Researcher: The starting design is an 85-residue minibinder against a VOC domain-containing protein.

Target: MKPHLHYEFHHAGIPTDQVRDDEQFSANAGMYTSDNAGRFRIQWHRFTPDSPLHLLIRTVPHVAFKVADLAAAIEGETVILGPYEPIDGYRVAMIDDGGVPIELIQTDLSDEEIWGRARRGQGALYRAGEAFADSGLR

Starting design: RAYLDVENPELRQVLFNFYEGAENAPENLRAFIRRYLREEGDDDEEDVEELVAAIRYYRRRARRRGLGFPEFLEEIREWLERRQR

Predicted complex (target, then binder):
Amino acid sequence: MKPHLHYEFHHAGIPTDQVRDDEQFSANAGMYTSDNAGRFRIQWHRFTPDSPLHLLIRTVPHVAFKVADLAAAIEGETVILGPYEPIDGYRVAMIDDGGVPIELIQTDLSDEEIWGRARRGQGALYRAGEAFADSGLR
Amino acid sequence: RAYLDVENPELRQVLFNFYEGAENAPENLRAFIRRYLREEGDDDEEDVEELVAAIRYYRRRARRRGLGFPEFLEEIREWLERRQR
């Protein structure tokens, strides 16, 4: 961790074998994601057997933080995914921090705009017309 | 002839980062292929460059056509099968 950088908690992601309600599928990542929309910001991820994601990402819970400068945050780290834009304007990398996957996010977008872009297939993770469930009033 | 096993999970991970345009992905792809081939007894850099060039070509092709990673991977598998005679 770099003490001169600020890390703002964003969410935790938990791998699961359970099919959950309102999953969003990414064929590109071989991954289903569901979000309980709860106060503690927990996501669940279910992976296909052929998912190309790193083993740590598929088997170990990760914690995600927003950072102001993704390039600075990943300098000197062991990067296991990205940097890339799973959703346009939502830039992400994942690092291996001593066997724990840490997600680092740089974005100026609101959650509402992020999910709106995801539903329209704007980005690397989701395609237009994939089985993206509308999660309600957002 | 130099060959890659697209069922190898580490290769798929490297290819996914390359397909998505991750920083340093071209260098990481080259390093992986060099190591992979060396472990098979192939130290020929021309073989490394041939595989890298093909993978780069199929990435450009898939992206121009609006295809995703699964389709990109399948095109690489088909190309490798054709090379084996």
């Amino acid at each position: 961790m770099k003490p001169h950088l600020h890390y703002e908690f964003h969410h935790a992601g938990i791998p699961t074998d359970q099919v959950r309600d309102d999953e969003q599928f990414s064929a590109n990542a071989g991954m289903y994601t569901s979000d309980n929309a709860g106060r503690f910001r927990i996501q669940w991820h279910r992976f296909t057997p052929d998912s190309p994601l790193h083993l740590l990402i598929r088997t170990v819970p990760h914690v995600a933080f927003k950072v102001a400068d993704l390039a600075a945050a990943i300098e000197g780290e062991t990067v296991i995914l990205g940097p890339y834009e799973p959703i346009d304007g939502y830039r992400v990398a994942m690092i291996d921090d001593g066997g724990v996957p840490i997600e680092l996010i740089q974005t100026d977008l609101s959650d509402e705009e992020i999910w709106g872009r995801a539903r329209r297939g704007q980005g690397a993770l989701y395609r237009a017309g994939e089985a993206f469930a509308d999660s309600g009033l957002r | 002839r130099a060959y890659l096993d697209v069922e190898n999970p580490e290769l798929r991970q490297v290819l996914f980062n390359f397909y998505e345009g991750a920083e340093n992905a071209p260098e990481n792809l080259r390093a992986f292929i060099r190591r992979y081939l060396r472990e098979e007894g192939d130290d020929d850099e021309e073989d490394v460059e041939e595989l890298v060039a093909a993978i780069r070509y199929y990435r450009r092709r898939a992206r121009r056509r609006g295809l995703g990673f699964p389709e990109f991977l399948e095109e690489i598998r088909e190309w490798l099968e054709r090379r084996q005679r």

How does it sit?

Modeller: The structures and binding effects here are all computed rather than measured, and may be mistaken. On binder helix 1, Phe16 rests against target Asn28, Ala29, Pro52, Leu53 and Leu81. Binder Gln13 meets target His54, Asn17 hydrogen-bonds to the target's Gly82 backbone, and Glu20 lies against target Tyr84 and Ala124. In the following binder loop, Ala22 touches target Gly82 and Glu23 touches target Pro83. On binder helix 4, Phe69 contacts target Asn28 and Pro52, Pro70 meets target Ala27, and Glu71 forms a salt bridge with target Arg127.

Researcher: Would one anticipate weaker binding from the Arg12Glu, Phe16Ile mutant?

Modeller: Yes, much weaker binding is anticipated, with no reliable pose. Binder Arg12 only grazes target Asp50 and Pro52, but glutamate there might repel the aspartate. Isoleucine may also cover less surface than the Phe16 ring.

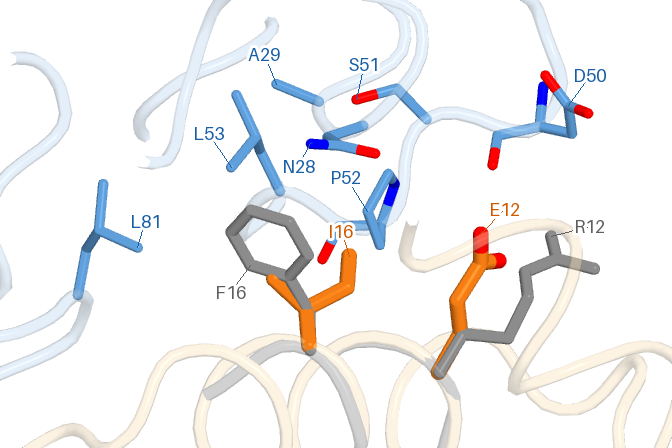
Phe16Ile and Arg12Glu overlaid on the earlier pose, with old side chains gray, new ones orange, and target residues, including Asn28, Asp50 and Pro52, blue. Dashes in these pictures mark polar contacts in a single prediction; the text goes by what most predictions agree on, which may be fewer bonds.

Researcher: Suppose Arg12Gln, Ala22Glu and Gly68Ile were present. Would this be a poorer binder?

Modeller: Yes, a far poorer one is predicted, and its placement is uncertain. Binder Gly68, in a loop, skims target Asn28 and Arg127. Enlarging it, or putting a charge beside target Gly82, could disturb the fit.

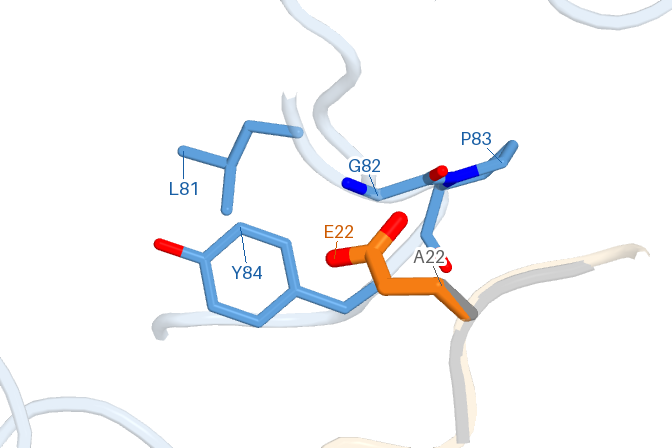
Ala22Glu overlaid on the earlier pose near target Gly82 and Pro83.

Researcher: Would you expect Gly21Met to destabilise the complex?

Modeller: Yes, severe destabilisation is expected, leaving no dependable pose. This loop glycine only brushes target Pro83, so contacts explain little. Perhaps the loop needs backbone angles that glycine adopts most easily.

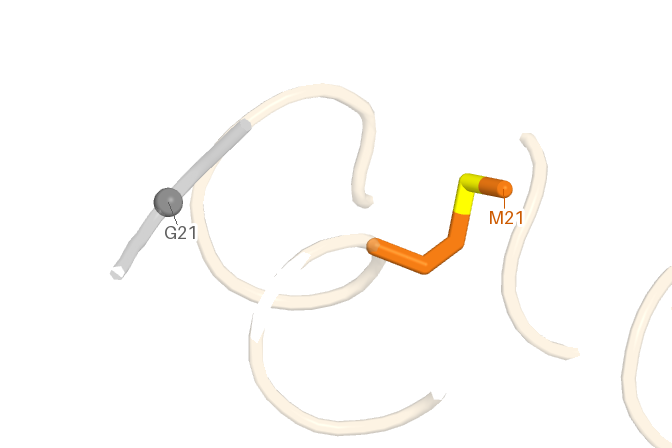
Gly21Met overlaid on the earlier pose, with no target residue close enough to draw.

Researcher: Do you estimate that Pro9Asp with Gln13Leu improves, impairs or maintains binding?

Modeller: It likely impairs predicted binding greatly, and docking becomes uncertain. On helix 1, Pro9 has no lasting target contact, while Gln13 meets target His54. Leucine might suit that polar neighbour poorly, though neither substitution is isolated.

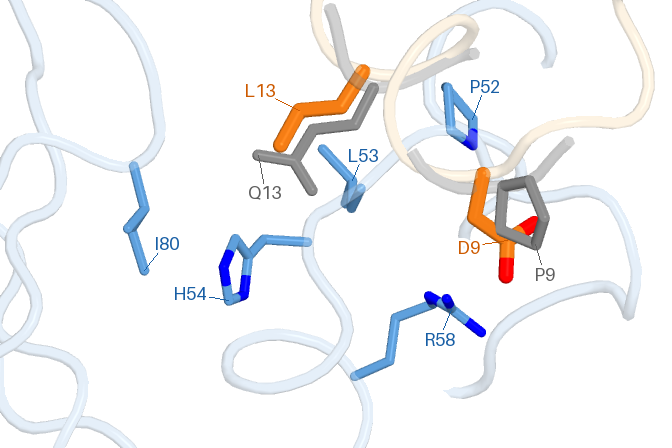
Gln13Leu and Pro9Asp with target Pro52, His54 and Arg58.

Researcher: Would one anticipate Glu20Met binding less well than the starting design?

Modeller: No, one would anticipate better binding. Methionine keeps the contacts with target Tyr84 and Ala124 and adds target Asn28 and Leu125. A flexible, uncharged chain plausibly suits this largely hydrophobic patch. This becomes the best design so far.

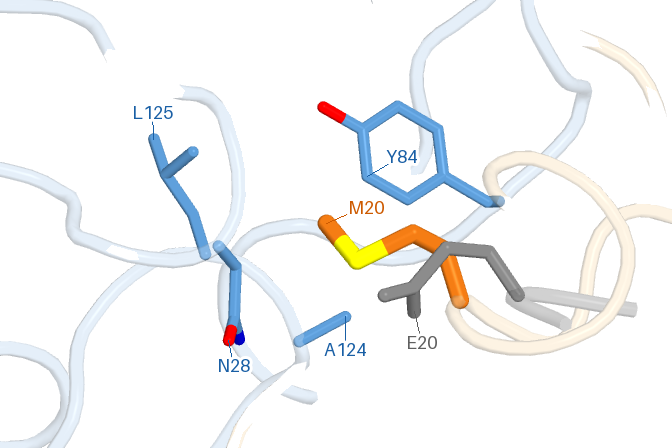
Glu20Met among target Asn28, Tyr84, Ala124 and Leu125.

Researcher: Suppose Ala22Leu were added. Would the binder become poorer?

Modeller: No, it is predicted to be about as good. Leucine trades target Gly82 for target Pro83, Tyr84, Glu85 and Arg91, including a backbone hydrogen bond to Pro83. However, binder Glu23 loses its hold on that proline, and binder Asn17 switches to target Ile80. Gains and losses seem to cancel, and Ala22 stays.

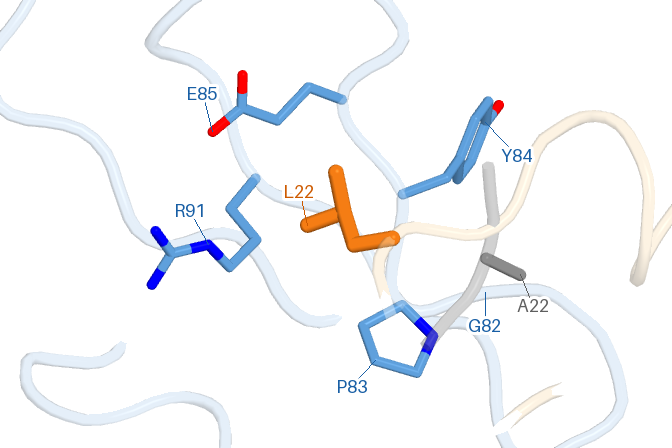
Ala22Leu beside target Pro83, Tyr84, Glu85 and Arg91.

Researcher: Would you expect Met20Glu with Glu23Asp to destabilise the complex?

Modeller: Yes, a less stable complex is expected. Glu20 retains only target Tyr84. Binder Asp23 keeps its predecessor's salt bridge with target Arg91 and contact with target Pro83, but loses the backbone hydrogen bond to that proline. Both losses may contribute.

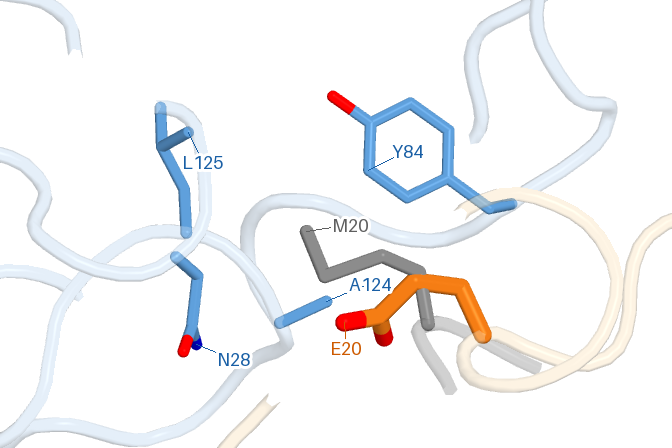
Met20Glu with target Asn28, Tyr84, Ala124 and Leu125.

Researcher: What is your estimate for Met20Glu, Ala22Leu and Glu23Lys together?

Modeller: Predicted binding is greatly impaired, without a trustworthy pose. Charge returns to the hydrophobic patch, and lysine may repel target Arg91, which binder Glu23 attracts.

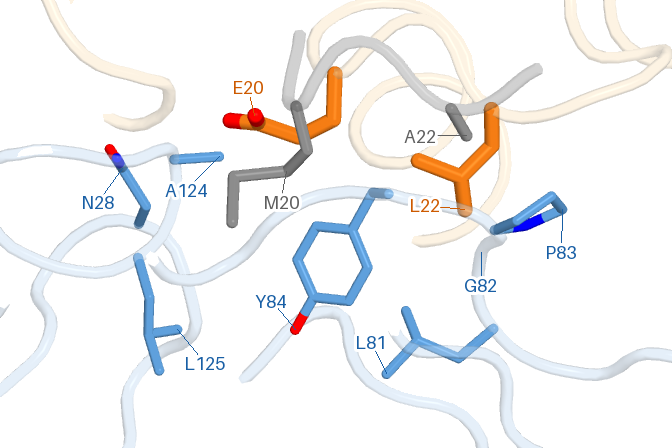
Ala22Leu and Met20Glu with target Gly82, Tyr84 and Leu125.

Researcher: Would one anticipate Met20Arg binding less well than the best design so far?

Modeller: Yes, far weaker binding is anticipated, and no clear pose emerges. Both arginine and glutamate fare worse than methionine, suggesting that the patch around target Tyr84 and Leu125 prefers a nonpolar partner.

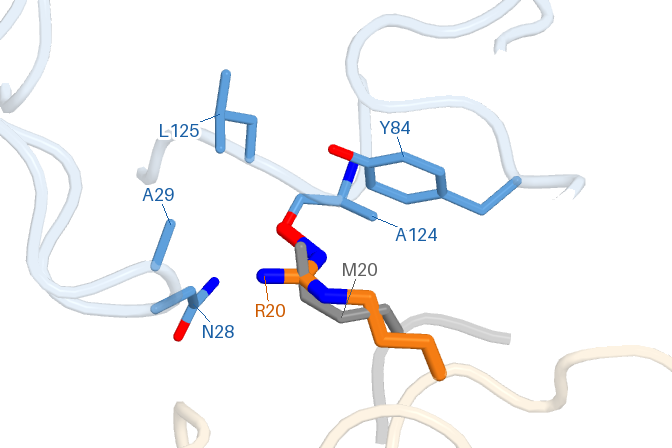
Met20Arg with target Asn28, Tyr84 and Leu125.

Researcher: Suppose Asn17Gln and Arg63Tyr were present. Would that make a poorer binder?

Modeller: No, a better one is predicted. Gln17 keeps the hydrogen bond to the target's Gly82 backbone, adds one to its Ile80 backbone and leans on its Leu81. The longer reach is a plausible cause, since position 63 on binder helix 3 has no regular target contact either way, but the effects are not separated. Both substitutions carry forward.

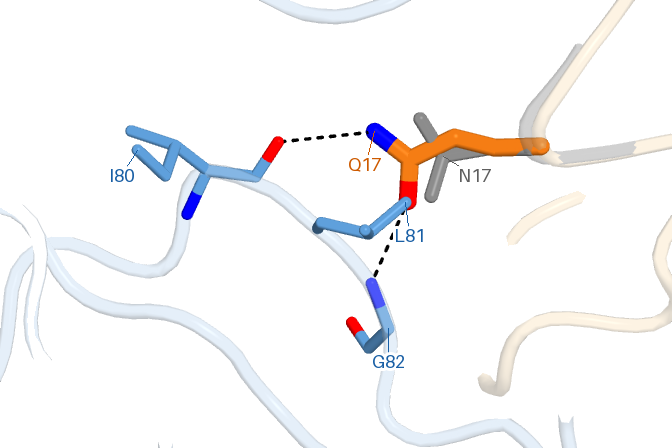
Asn17Gln beside target Ile80, Leu81 and Gly82.

Researcher: Would you expect Phe16Gln, Tyr19Glu and Glu71Asp to destabilise the complex?

Modeller: Yes, the modelled complex is much less stable, and its pose differs. Gln16 meets target Asn28 and Ala124, giving up the ring's contacts with target Ala29, Pro52 and Leu53. Binder position 19, on helix 1, shifts from grazing target Asn28 to grazing target Pro83 and Tyr84. Binder position 71 has no persistent contact in either design. Losing the ring may unseat the helix.

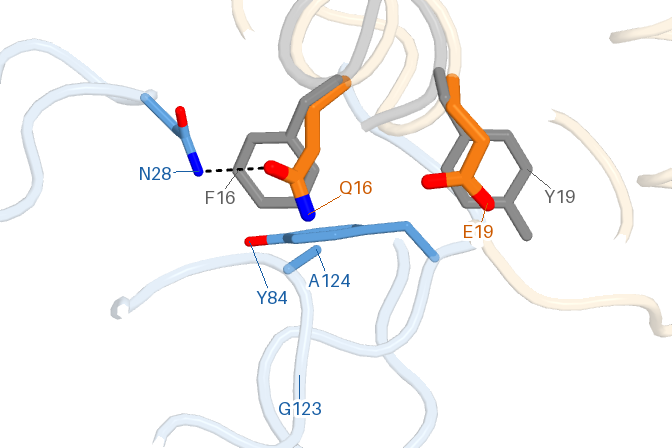
Phe16Gln and Tyr19Glu near target Asn28, Tyr84 and Ala124, with the old binder overlaid on the new pose.

Researcher: Would Gln17Asn with Arg83Phe improve, impair or maintain binding?

Modeller: It is predicted to impair it greatly. The shorter Asn17 loses the hydrogen bonds to target Ile80 and Gly82 and scarcely reaches target Leu81, while binder Met20 loses target Asn28. That supports the value of glutamine's reach, although Arg83Phe, on binder helix 4 and without steady contacts, could also matter.

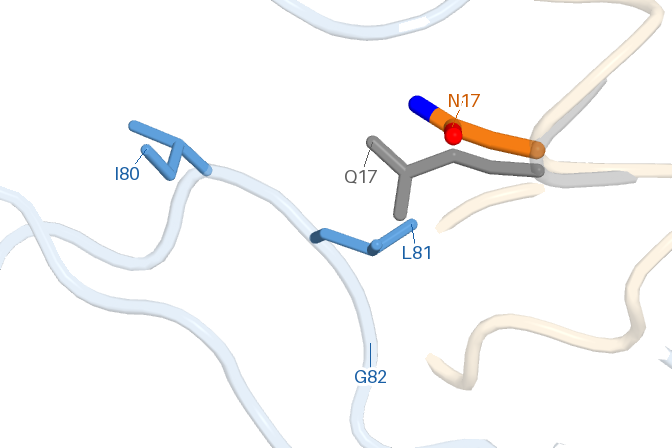
Gln17Asn beside target Ile80, Leu81 and Gly82.

Researcher: Would one anticipate weaker binding from the Phe16Met, Gln17Trp, Glu23Lys mutant?

Modeller: Yes, much weaker binding is anticipated, with the placement unresolved. The binder gives up its ring against target Pro52, its amide at target Gly82 and its negative charge at target Arg91. Any of these could be responsible.

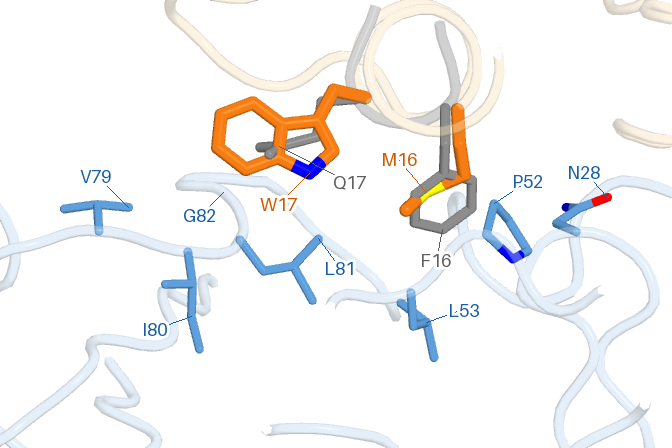
Phe16Met and Gln17Trp with target Pro52, Leu53, Ile80 and Gly82.

Researcher: Suppose Phe16Tyr, Tyr19Phe and Gly68Thr were present. Would the binder be poorer?

Modeller: No, it is predicted to be better. Tyr16 preserves the ring's contacts, and Phe19 still only brushes target Asn28. Whereas Gly68 skimmed that asparagine, Thr68 settles against target Ala27 and Arg127. Binder Gly66 gains a backbone hydrogen bond to that arginine, though binder Pro70 loosens from target Ala27. The loop may supply the gain, but no mutant isolates it. All three substitutions carry forward.

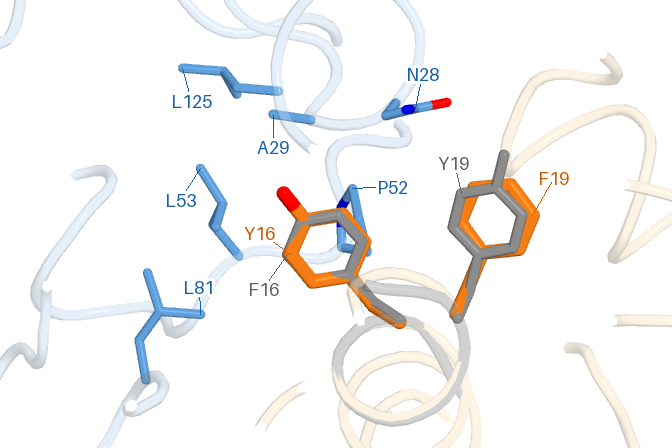
Phe16Tyr and Tyr19Phe with target Asn28, Ala29, Pro52 and Leu53.

Researcher: Would you expect Met20Gln, Ala22Leu and Glu23Asp to destabilise the complex?

Modeller: Yes, strong destabilisation is expected. Polar Gln20 keeps only target Tyr84, and Asp23 loses target Pro83 and Arg91. Leu22 lies against target Leu81 and Gly82, while binder Gln17 loses its interactions with both, perhaps displaced. Binder Pro70 regains target Ala27, apparently too little to compensate.

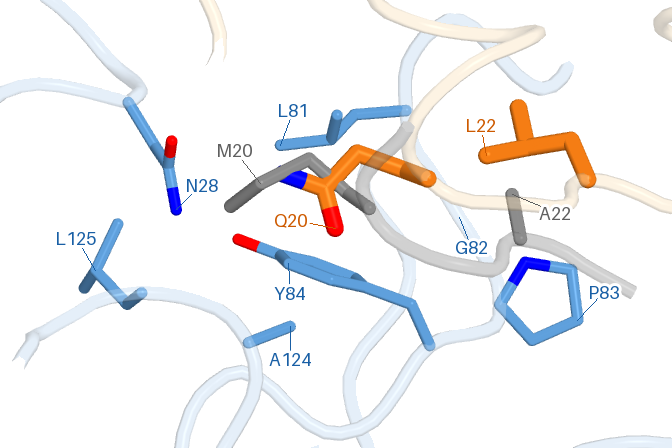
Met20Gln and Ala22Leu with target Leu81, Gly82 and Tyr84.

Researcher: Do you estimate that Tyr36Arg improves, impairs or maintains binding?

Modeller: It likely maintains predicted binding. Neither side chain at this helix 2 position consistently touches the target, which may explain the indifference. Tyr36 stays.

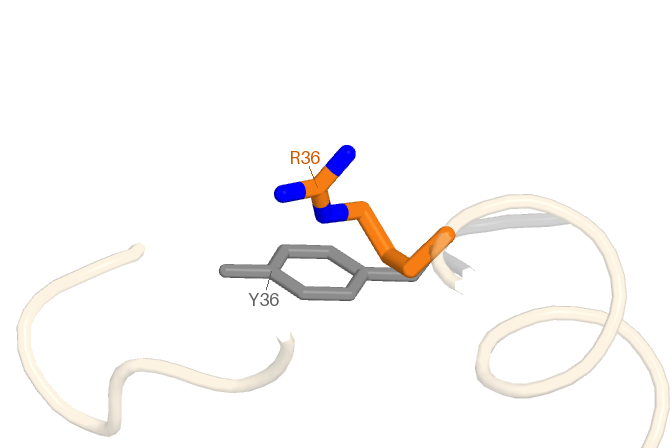
Tyr36Arg, with no target residue close enough to draw.

Researcher: Would one anticipate Pro70Asn binding less well than the best design so far?

Modeller: Yes, weaker binding is anticipated. The proline lightly touches target Ala27 and Asn28, whereas asparagine hydrogen-bonds to target Asp50. New contacts also appear elsewhere, but binder Phe69 loses its backbone hydrogen bond to target Asn28, Thr68 loses target Arg127, and Tyr16 loses target Ala29. Proline's rigidity may hold helix 4 in a more useful position.

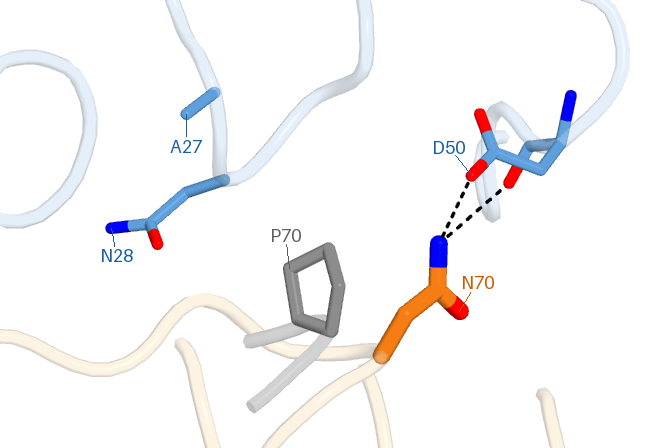
Pro70Asn with target Ala27, Asn28 and Asp50.

Researcher: Suppose Gly66Trp were present. Would this be a poorer binder?

Modeller: Yes, a far poorer one is predicted. The backbone hydrogen bond to target Arg127 survives, so the contacts do not explain it. This loop may need glycine's flexibility or small size.

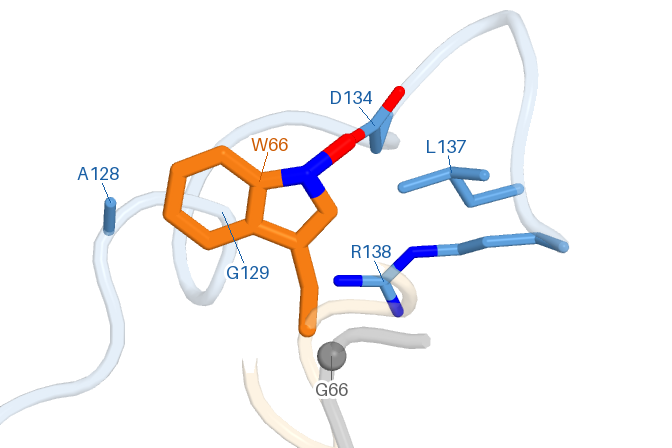
Gly66Trp with target Ala128, Gly129, Asp134 and Leu137.

Researcher: Would you expect Met20Glu with Pro70Ala to destabilise the complex?

Modeller: Yes, a large loss of stability is expected, with no convincing pose. Replacing methionine with a charge at the target's Tyr84 patch and relaxing helix 4 could both contribute.

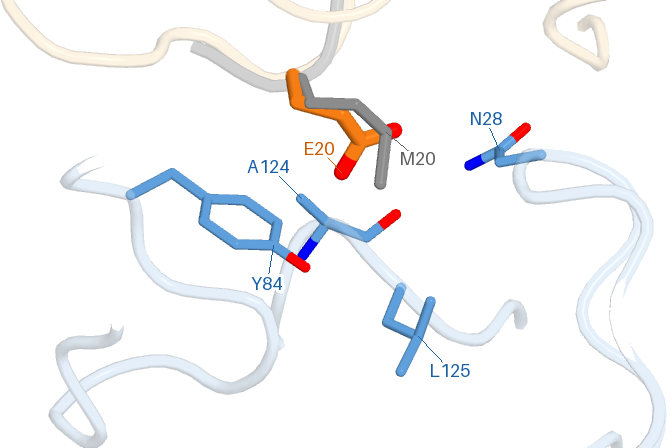
Met20Glu overlaid on the earlier pose near target Tyr84, Ala124 and Leu125.

Researcher: Which design is best overall?

Modeller: The one carrying Phe16Tyr, Asn17Gln, Tyr19Phe, Glu20Met, Arg63Tyr and Gly68Thr. It is predicted to bind far better than the start, with a confidently modelled interface.

Its sequence: RAYLDVENPELRQVLYQFFMGAENAPENLRAFIRRYLREEGDDDEEDVEELVAAIRYYRRRAYRRGLTFPEFLEEIREWLERRQR

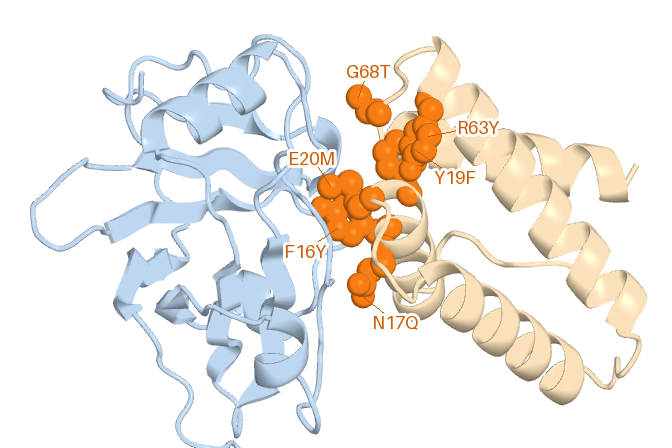
The whole final complex, with the target pale blue, the binder pale orange and side chains that differ from the start as orange spheres.

Researcher: What does this target want from a binder?

Modeller: On binder helix 1, the predictions favor an aromatic ring at 16 against target Pro52 and Leu53, glutamine at 17 reaching the target's Gly82 backbone, and methionine at 20 on the target's Tyr84 and Leu125 patch. Of these, only methionine is supported by single substitutions. They also favor keeping binder Gln13 by target His54 and binder Glu23 paired with target Arg91. A second contact region uses binder Gly66, Thr68 and Phe69 against target Ala27, Asn28 and Arg127, perhaps braced by binder Pro70.

The predictions disfavor charge at binder position 20, bulky replacements for binder Gly21 or Gly66 and, less certainly, lysine at 23. They also caution against valuing new hydrogen bonds without checking which existing contacts are lost.